# Redesigning a minibinder for an Eggerthellaceae response regulator

The starting design was a 63-residue minibinder set against a response regulator transcription factor from Eggerthellaceae. All structures and binding effects described here were inferred by computation, not observed.

Target sequence: SRRGHRRVRQPPCARWWSAPKAPTPPVPPEKARAGRFKRACEQVANRYLLSKKETEVLFLLAKGRNAAYIQEQLYISEGTARTHMRHIYKKLDIHTQQELMDLVETANGE

Starting binder: MSKEEEKREVMEANVDWVMENSTSPADGLRVLREEASEMPPDELDESMYLEMKRMVLEKYAAQ

Backbone model:
């Protein structure tokens, strides 16, 4: 047979030339997403002129939390939570929590 | 939180909305009527509505 030294003839760094060029992951994805999400909510709140209380509720609604969770976290009554949600929906000109989440996600993509 | 505190909290949230979304006492009462029509019937009674009306007029008078 021929001299088998030709079967895989690579430059001295062939195996390593690709490894050293592998992209290094930047910031951990979860932490970077959390920061962008918070900024997206703040952008929405500023653009649509949400009050301070409405902005706190927006943040929880945009995470997909329901009214009961919002009541507990913000120490407000069910009636107050529903009032803030209604006012947020009116300011954003939307009707559902899914629409709110989509709106924030669009801002998050910026 | 007591039931009276919860009612006041709801009233304050709605009065704040009215003040943000109106430009005169008459306009404020119009906006308040709109909000009252959108509240669940078990959350709103006549005394609560009249108190919110008083609160709106008081806030405009204080300007």

On the binder's first helix, Glu6, Glu9 and Val10 lay along target residues Ile76 to Thr80. Further on, Asn14 hydrogen-bonded to target Arg86, Trp17 rested against target His87, Lys90 and Lys91, and Glu20 paired with Lys91. Glu35 and Glu38, on the second helix, formed salt bridges with target Arg86 and Lys90, while Glu43 reached from a loop to target Arg82.

Each trial changed the working design, meaning the best binder so far, and was compared with it.

## Trial 1

A variant with tryptophan in place of Glu20 and aspartate in place of Glu38 showed a large loss in predicted affinity. Trp20 lay against target Leu49 but gave up the salt bridge to Lys91. The shorter Asp38 still reached target Lys90 but no longer Arg86. The new hydrophobic contact apparently could not repay the lost charge pairing.

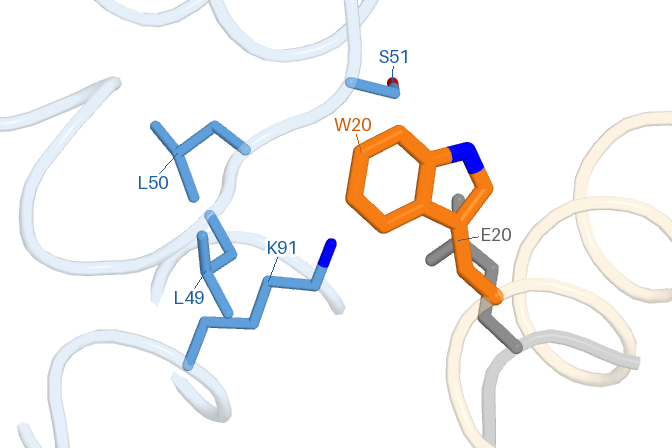
Tryptophan (orange) in place of Glu20 (gray), with target Leu49, Leu50, Ser51 and Lys91 in blue. These views use one predicted model apiece and draw its polar contacts as dashes; the text goes by what most predictions agree on, which may be fewer bonds.

## Trial 2

For predicted binding, alanine in place of Asn14 with asparagine in place of Glu43 was very harmful. The variant could not be placed reliably on the target. Alanine cannot supply the side-chain hydrogen bond to target Arg86, and asparagine lacks the charge that paired with Arg82, so either change may have contributed.

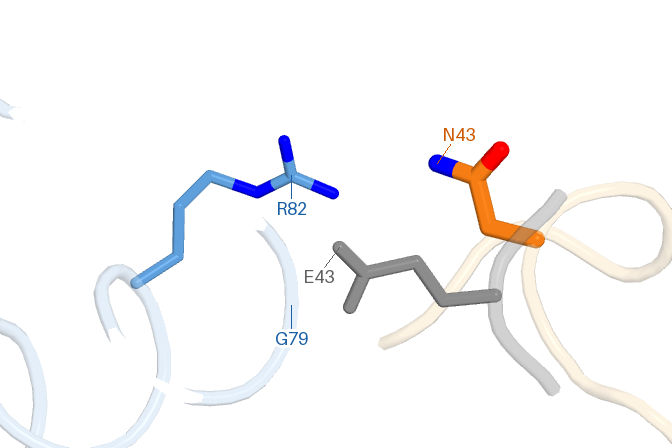
Asparagine in place of Glu43, overlaid on the earlier pose near target Gly79 and Arg82.

## Trial 3

Next came tyrosine in place of Asp16 and glutamine in place of Asp42. The computed verdict was an improved binder. On the first helix, Asp16 had only grazed target Lys53, whereas Tyr16 settled against target Ser51. Loop position 42 made no lasting contact before or after, so the ring's added surface was the likelier cause, though it was not tested alone. Both changes were kept.

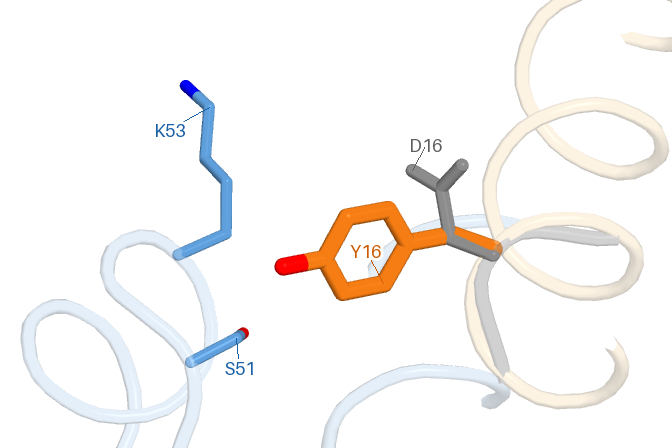
Tyrosine in place of Asp16, beside target Ser51 and Lys53.

## Trial 4

Introduced into the working design, leucine in place of Glu6 and lysine in place of Glu9 severely impaired modelled binding. No dependable pose emerged. Glu6 had touched target Ser77, while Glu9 had packed against Ile76 and Thr80 and hydrogen-bonded to Thr80 and to both the backbone and side chain of Ser77. Lysine cannot accept such bonds, and it probably brought unwelcome positive charge to a basic surface.

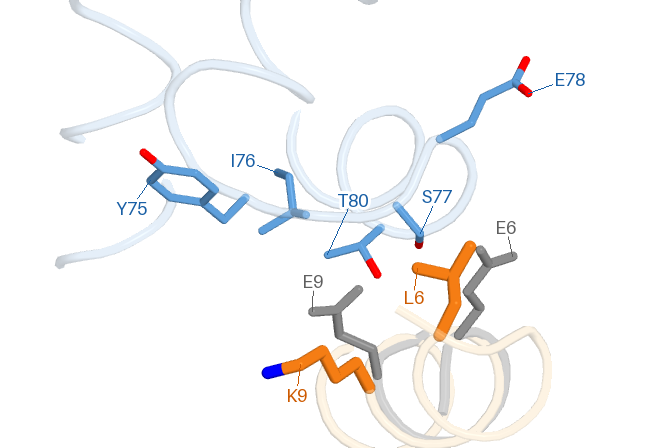
Lysine in place of Glu9 and leucine in place of Glu6, overlaid on the earlier pose by target Tyr75 to Glu78 and Thr80.

## Trial 5

With aspartate in place of both Glu20 and Glu35, predicted affinity turned out far lower. Asp20 kept the bridge to target Lys91, and Asp35 kept those to Arg86 and Lys90, along with a hydrogen bond to His87. Elsewhere, however, binder Tyr16 left target Ser51 and binder Glu38 lost its bridge to Arg86. The shorter acids may have held their partners only by shifting the binder.

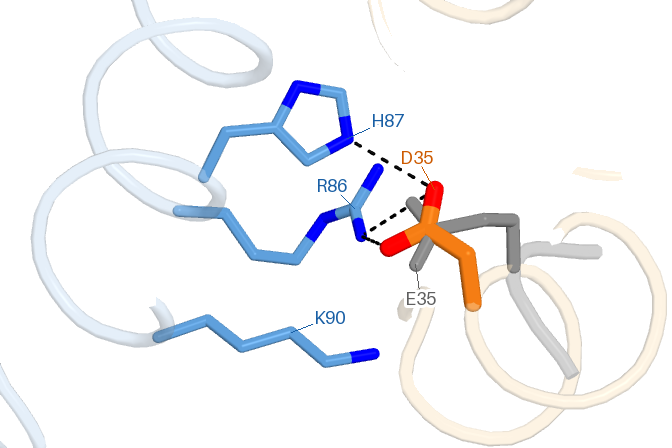
Aspartate in place of Glu35, facing target Arg86, His87 and Lys90.

## Trial 6

With glutamine in place of Glu6 and glutamate in place of Asn14, modelled engagement of the target strengthened. Gln6 preserved the contact with target Ser77. Where Asn14 had offered a hydrogen bond to target Arg86, Glu14 formed a salt bridge, also packing against Thr83 and hydrogen-bonding to His87. A longer, charged side chain plausibly suited this basic patch, although the two effects were not separated. Both changes entered the working design.

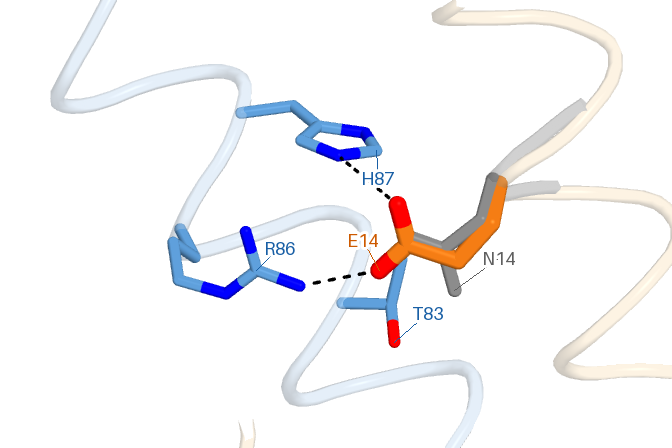
Glutamate in place of Asn14, with target Thr83, Arg86 and His87.

## Trial 7

The variant with glutamine in place of Glu9 and aspartate in place of Glu35 showed a loss in computed affinity. Both new residues reproduced the old contacts, but binder Glu14 came away from target Thr83 and binder Glu38 lost its bridge to Arg86. That bridge had also broken in trial 5, casting suspicion on the shared Asp35. Removing the charge at position 9 may have mattered too.

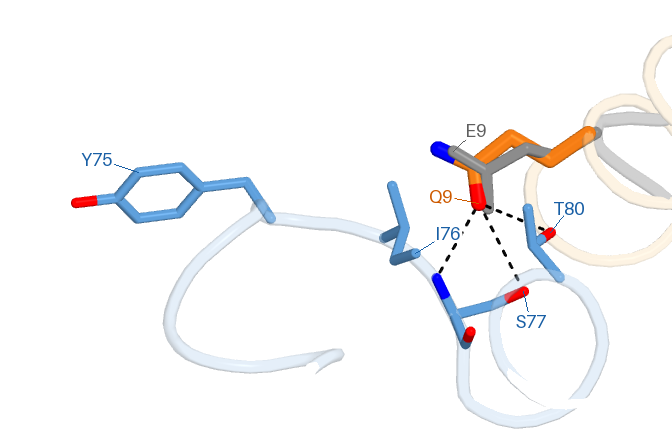
Glutamine in place of Glu9, beside target Tyr75, Ile76, Ser77 and Thr80.

## Trial 8

For modelled binding, phenylalanine in place of Trp17 with valine in place of Glu38 was harmful. The smaller ring still covered target His87, Lys90 and Lys91. Val38 merely brushed target Arg86, whereas glutamate had leaned on it and bridged to both Arg86 and Lys90. The missing acid was the more evident explanation.

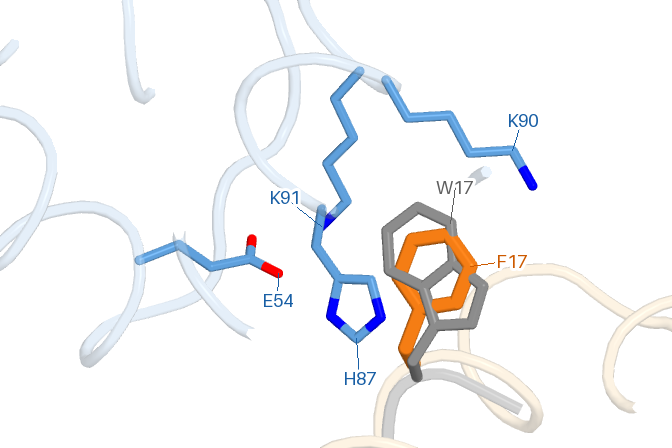
Phenylalanine in place of Trp17, among target Glu54, His87, Lys90 and Lys91.

## Trial 9

For tyrosine in place of Trp17 and aspartate in place of Glu43, the predicted verdict was a better binder. Tyr17 packed against target His87 and Lys91 but no longer Lys90, and Asp43 retained the bridge to target Arg82. These contacts did not explain the gain. Both changes were carried forward.

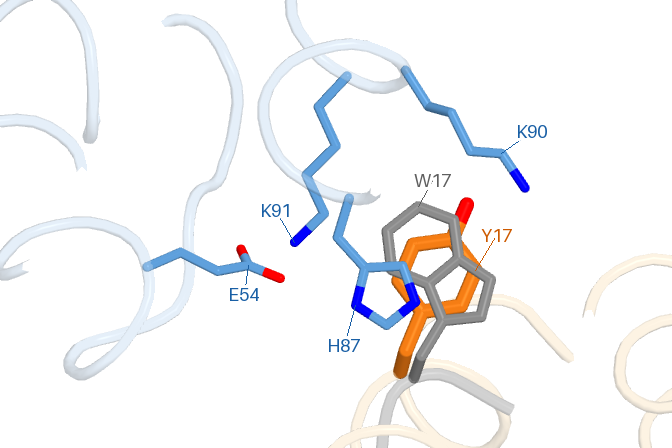
Tyrosine in place of Trp17, with target Glu54, His87, Lys90 and Lys91.

## Trial 10

Swapping in tryptophan in place of Tyr17 and glutamine in place of Glu34 left predicted binding about the same. Trp17 regained target Lys90, while position 34, on the second helix, had no persistent contact in either form. Either ring therefore seemed adequate, hinting that Asp43 had contributed in trial 9. The working design kept Tyr17 and Glu34.

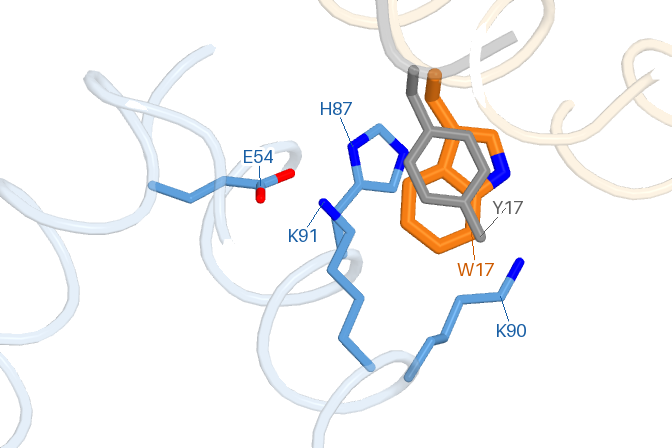
Tryptophan in place of Tyr17, near target Glu54, His87, Lys90 and Lys91.

## Trial 11

With asparagine in place of Glu14 and tryptophan in place of Tyr17, computed affinity proved essentially unchanged. Asn14 made only its hydrogen bond to target Arg86, binder Glu38 stopped packing against that arginine, and Trp17 again reached target Lys90. Either the larger ring compensated, or Glu14 mattered less than its contacts suggested. Neither change was kept.

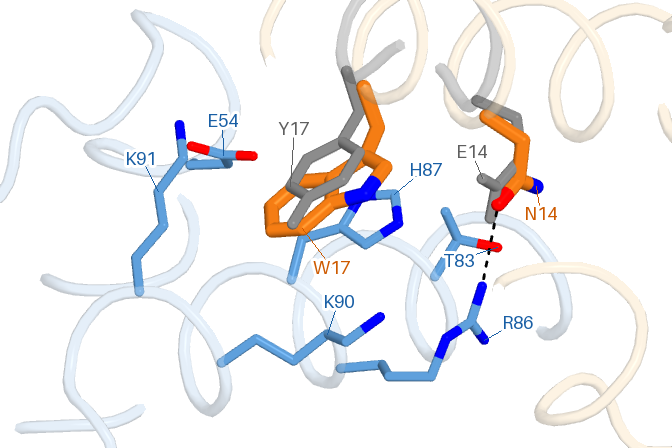
Tryptophan in place of Tyr17 and asparagine in place of Glu14, with target Thr83, Arg86, His87, Lys90 and Lys91.

## Trial 12

With serine in place of Glu9 and asparagine in place of Tyr17, predicted engagement waned sharply. The binder's position became uncertain. Serine was probably too short to bond with target Ser77 and Thr80, and asparagine offered no ring to lay against His87 and Lys91.

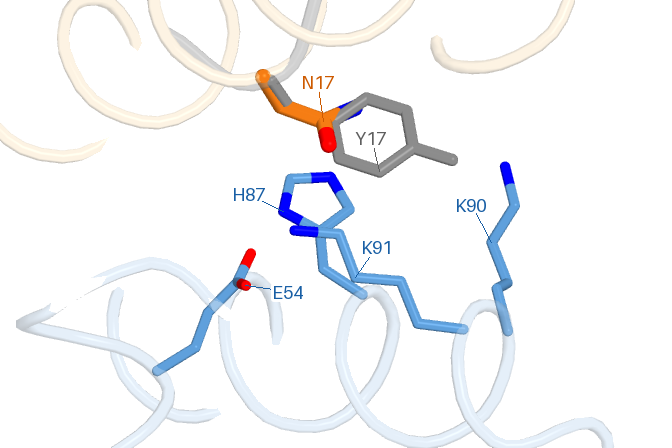
Asparagine in place of Tyr17, overlaid on the earlier pose near target Glu54, His87, Lys90 and Lys91.

## Trial 13

A variant carrying aspartate in place of Glu9 and lysine in place of Glu14 suffered a large loss in predicted affinity. It yielded no trustworthy pose. Lys14 would put a positive charge where glutamate had paired with target Arg86, and Asp9 may have fallen short of target Ser77 and Thr80.

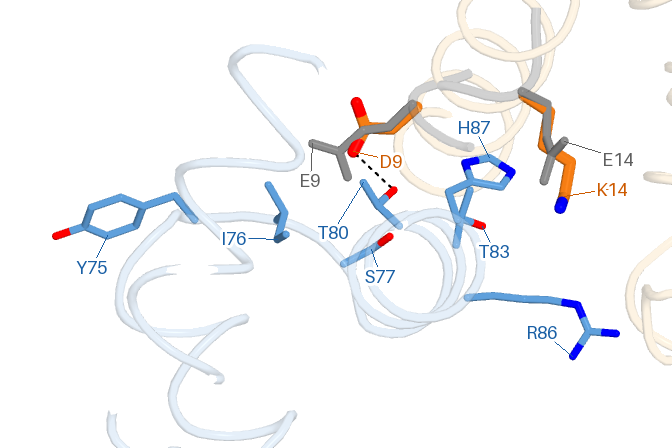
Aspartate in place of Glu9 and lysine in place of Glu14, with target Ser77, Thr80, Thr83, Arg86 and His87.

## Trial 14

For computed binding, valine in place of Glu9 with isoleucine in place of Glu20 was highly damaging. No arrangement on the target was convincing. These branched hydrocarbon side chains could provide neither the hydrogen bonds to target Ser77 and Thr80 nor the bridge to Lys91, presumably loosening the first helix at separate points.

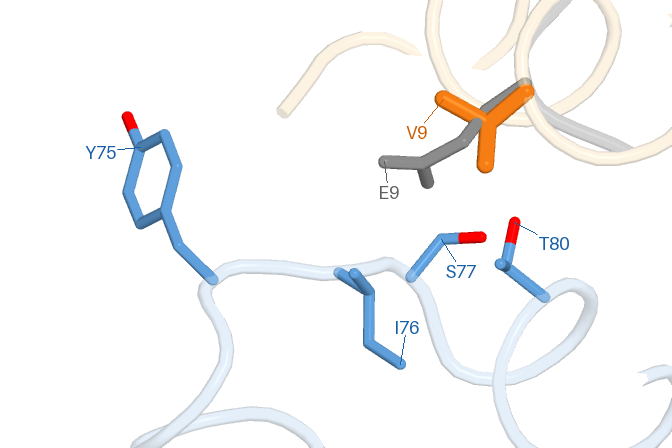
Valine in place of Glu9, overlaid on the earlier pose beside target Tyr75, Ile76, Ser77 and Thr80.

## Trial 15

This variant had leucine in place of Glu20 and valine in place of Gln42. The modelled verdict was a greatly impaired binder. Position 42 only skimmed target Arg82 in either form, while Leu20 lost the bridge to target Lys91 and found no stable partner. Glu20 thus appeared valuable despite lying near the like charge of target Glu54.

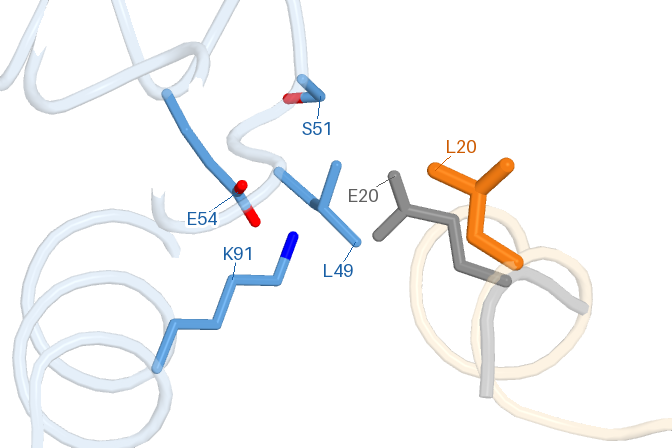
Leucine in place of Glu20, with target Leu49, Ser51, Glu54 and Lys91.

## Trial 16

Built into the working design, serine in place of Glu14 and tyrosine in place of Glu20 greatly weakened predicted binding. Ser14 lost target Arg86 and scarcely reached Thr83 and His87. Tyr20 traded the bridge to target Lys91 for packing against Leu49, and binder Glu9 slipped off target Ile76. Trial 1 had shown the same pattern, suggesting that a bulky ring here displaced the helix.

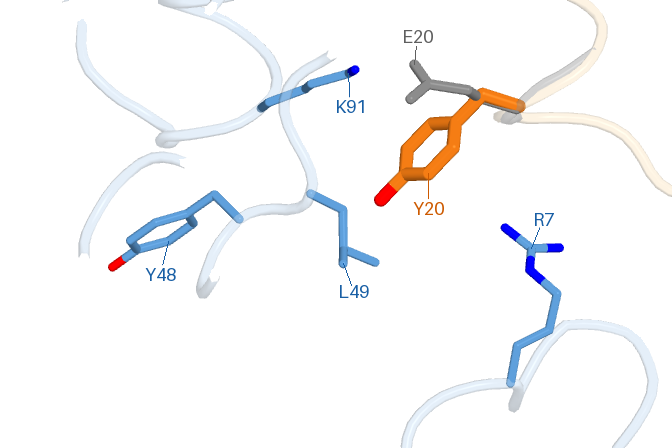
Tyrosine in place of Glu20, with the old binder overlaid on the new pose near target Arg7, Tyr48, Leu49 and Lys91.

## Trial 17

With serine in place of Glu14 and tryptophan in place of Gln42, expected affinity came out much lower. Trp42, like glutamine, only brushed target Arg82. Ser14 again forfeited the bridge to target Arg86 and the hydrogen bond to His87. Since binder Glu20 was intact this time, the short serine was the likelier cause.

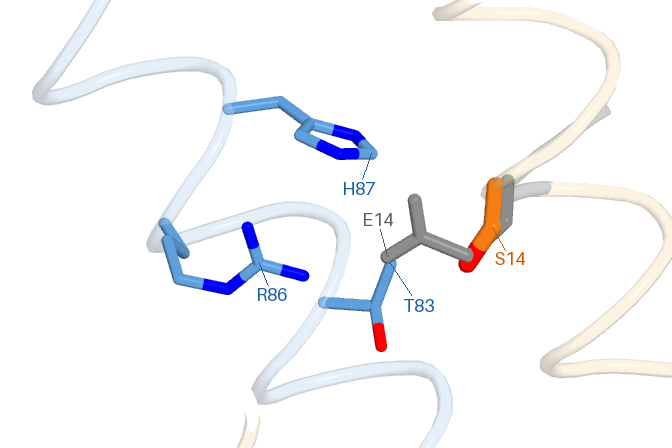
Serine in place of Glu14, near target Thr83, Arg86 and His87.

## The final design and what the target wants

The best design emerged from trial 9 and was predicted to bind far better than the start. It carried Gln6, Glu14, Tyr16, Tyr17, Gln42 and Asp43.

Final binder: MSKEEQKREVMEAEVYYVMENSTSPADGLRVLREEASEMPPQDLDESMYLEMKRMVLEKYAAQ

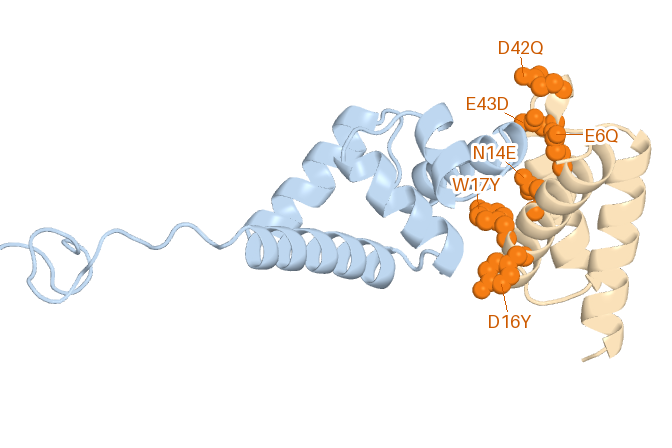
The final complex, with the target pale blue, the binder pale orange and the changed side chains as orange spheres.

The predictions favored acids with enough reach to meet a basic surface. These were binder Glu20 for target Lys91, and binder Glu35 and Glu38 for target Arg86 and Lys90. At binder position 43, aspartate sufficed for target Arg82. Binder Glu9 was favored for hydrogen bonding to target Ser77 and Thr80, and position 14 needed to reach target Arg86, as glutamate and asparagine both did.

Aromatic rings were favored at binder position 16, against target Ser51, and at 17, where tyrosine or tryptophan covered target His87 and Lys91. Glutamine suited binder position 6, while 34 and 42 made little contact.

The predictions argued against replacing the binder's interface acids with hydrophobic residues, shortening Glu9, Glu20, Glu35 or Glu38, putting serine at 14, or putting lysine at 9 or 14. Because every trial paired its changes, these preferences for individual positions remained inferences.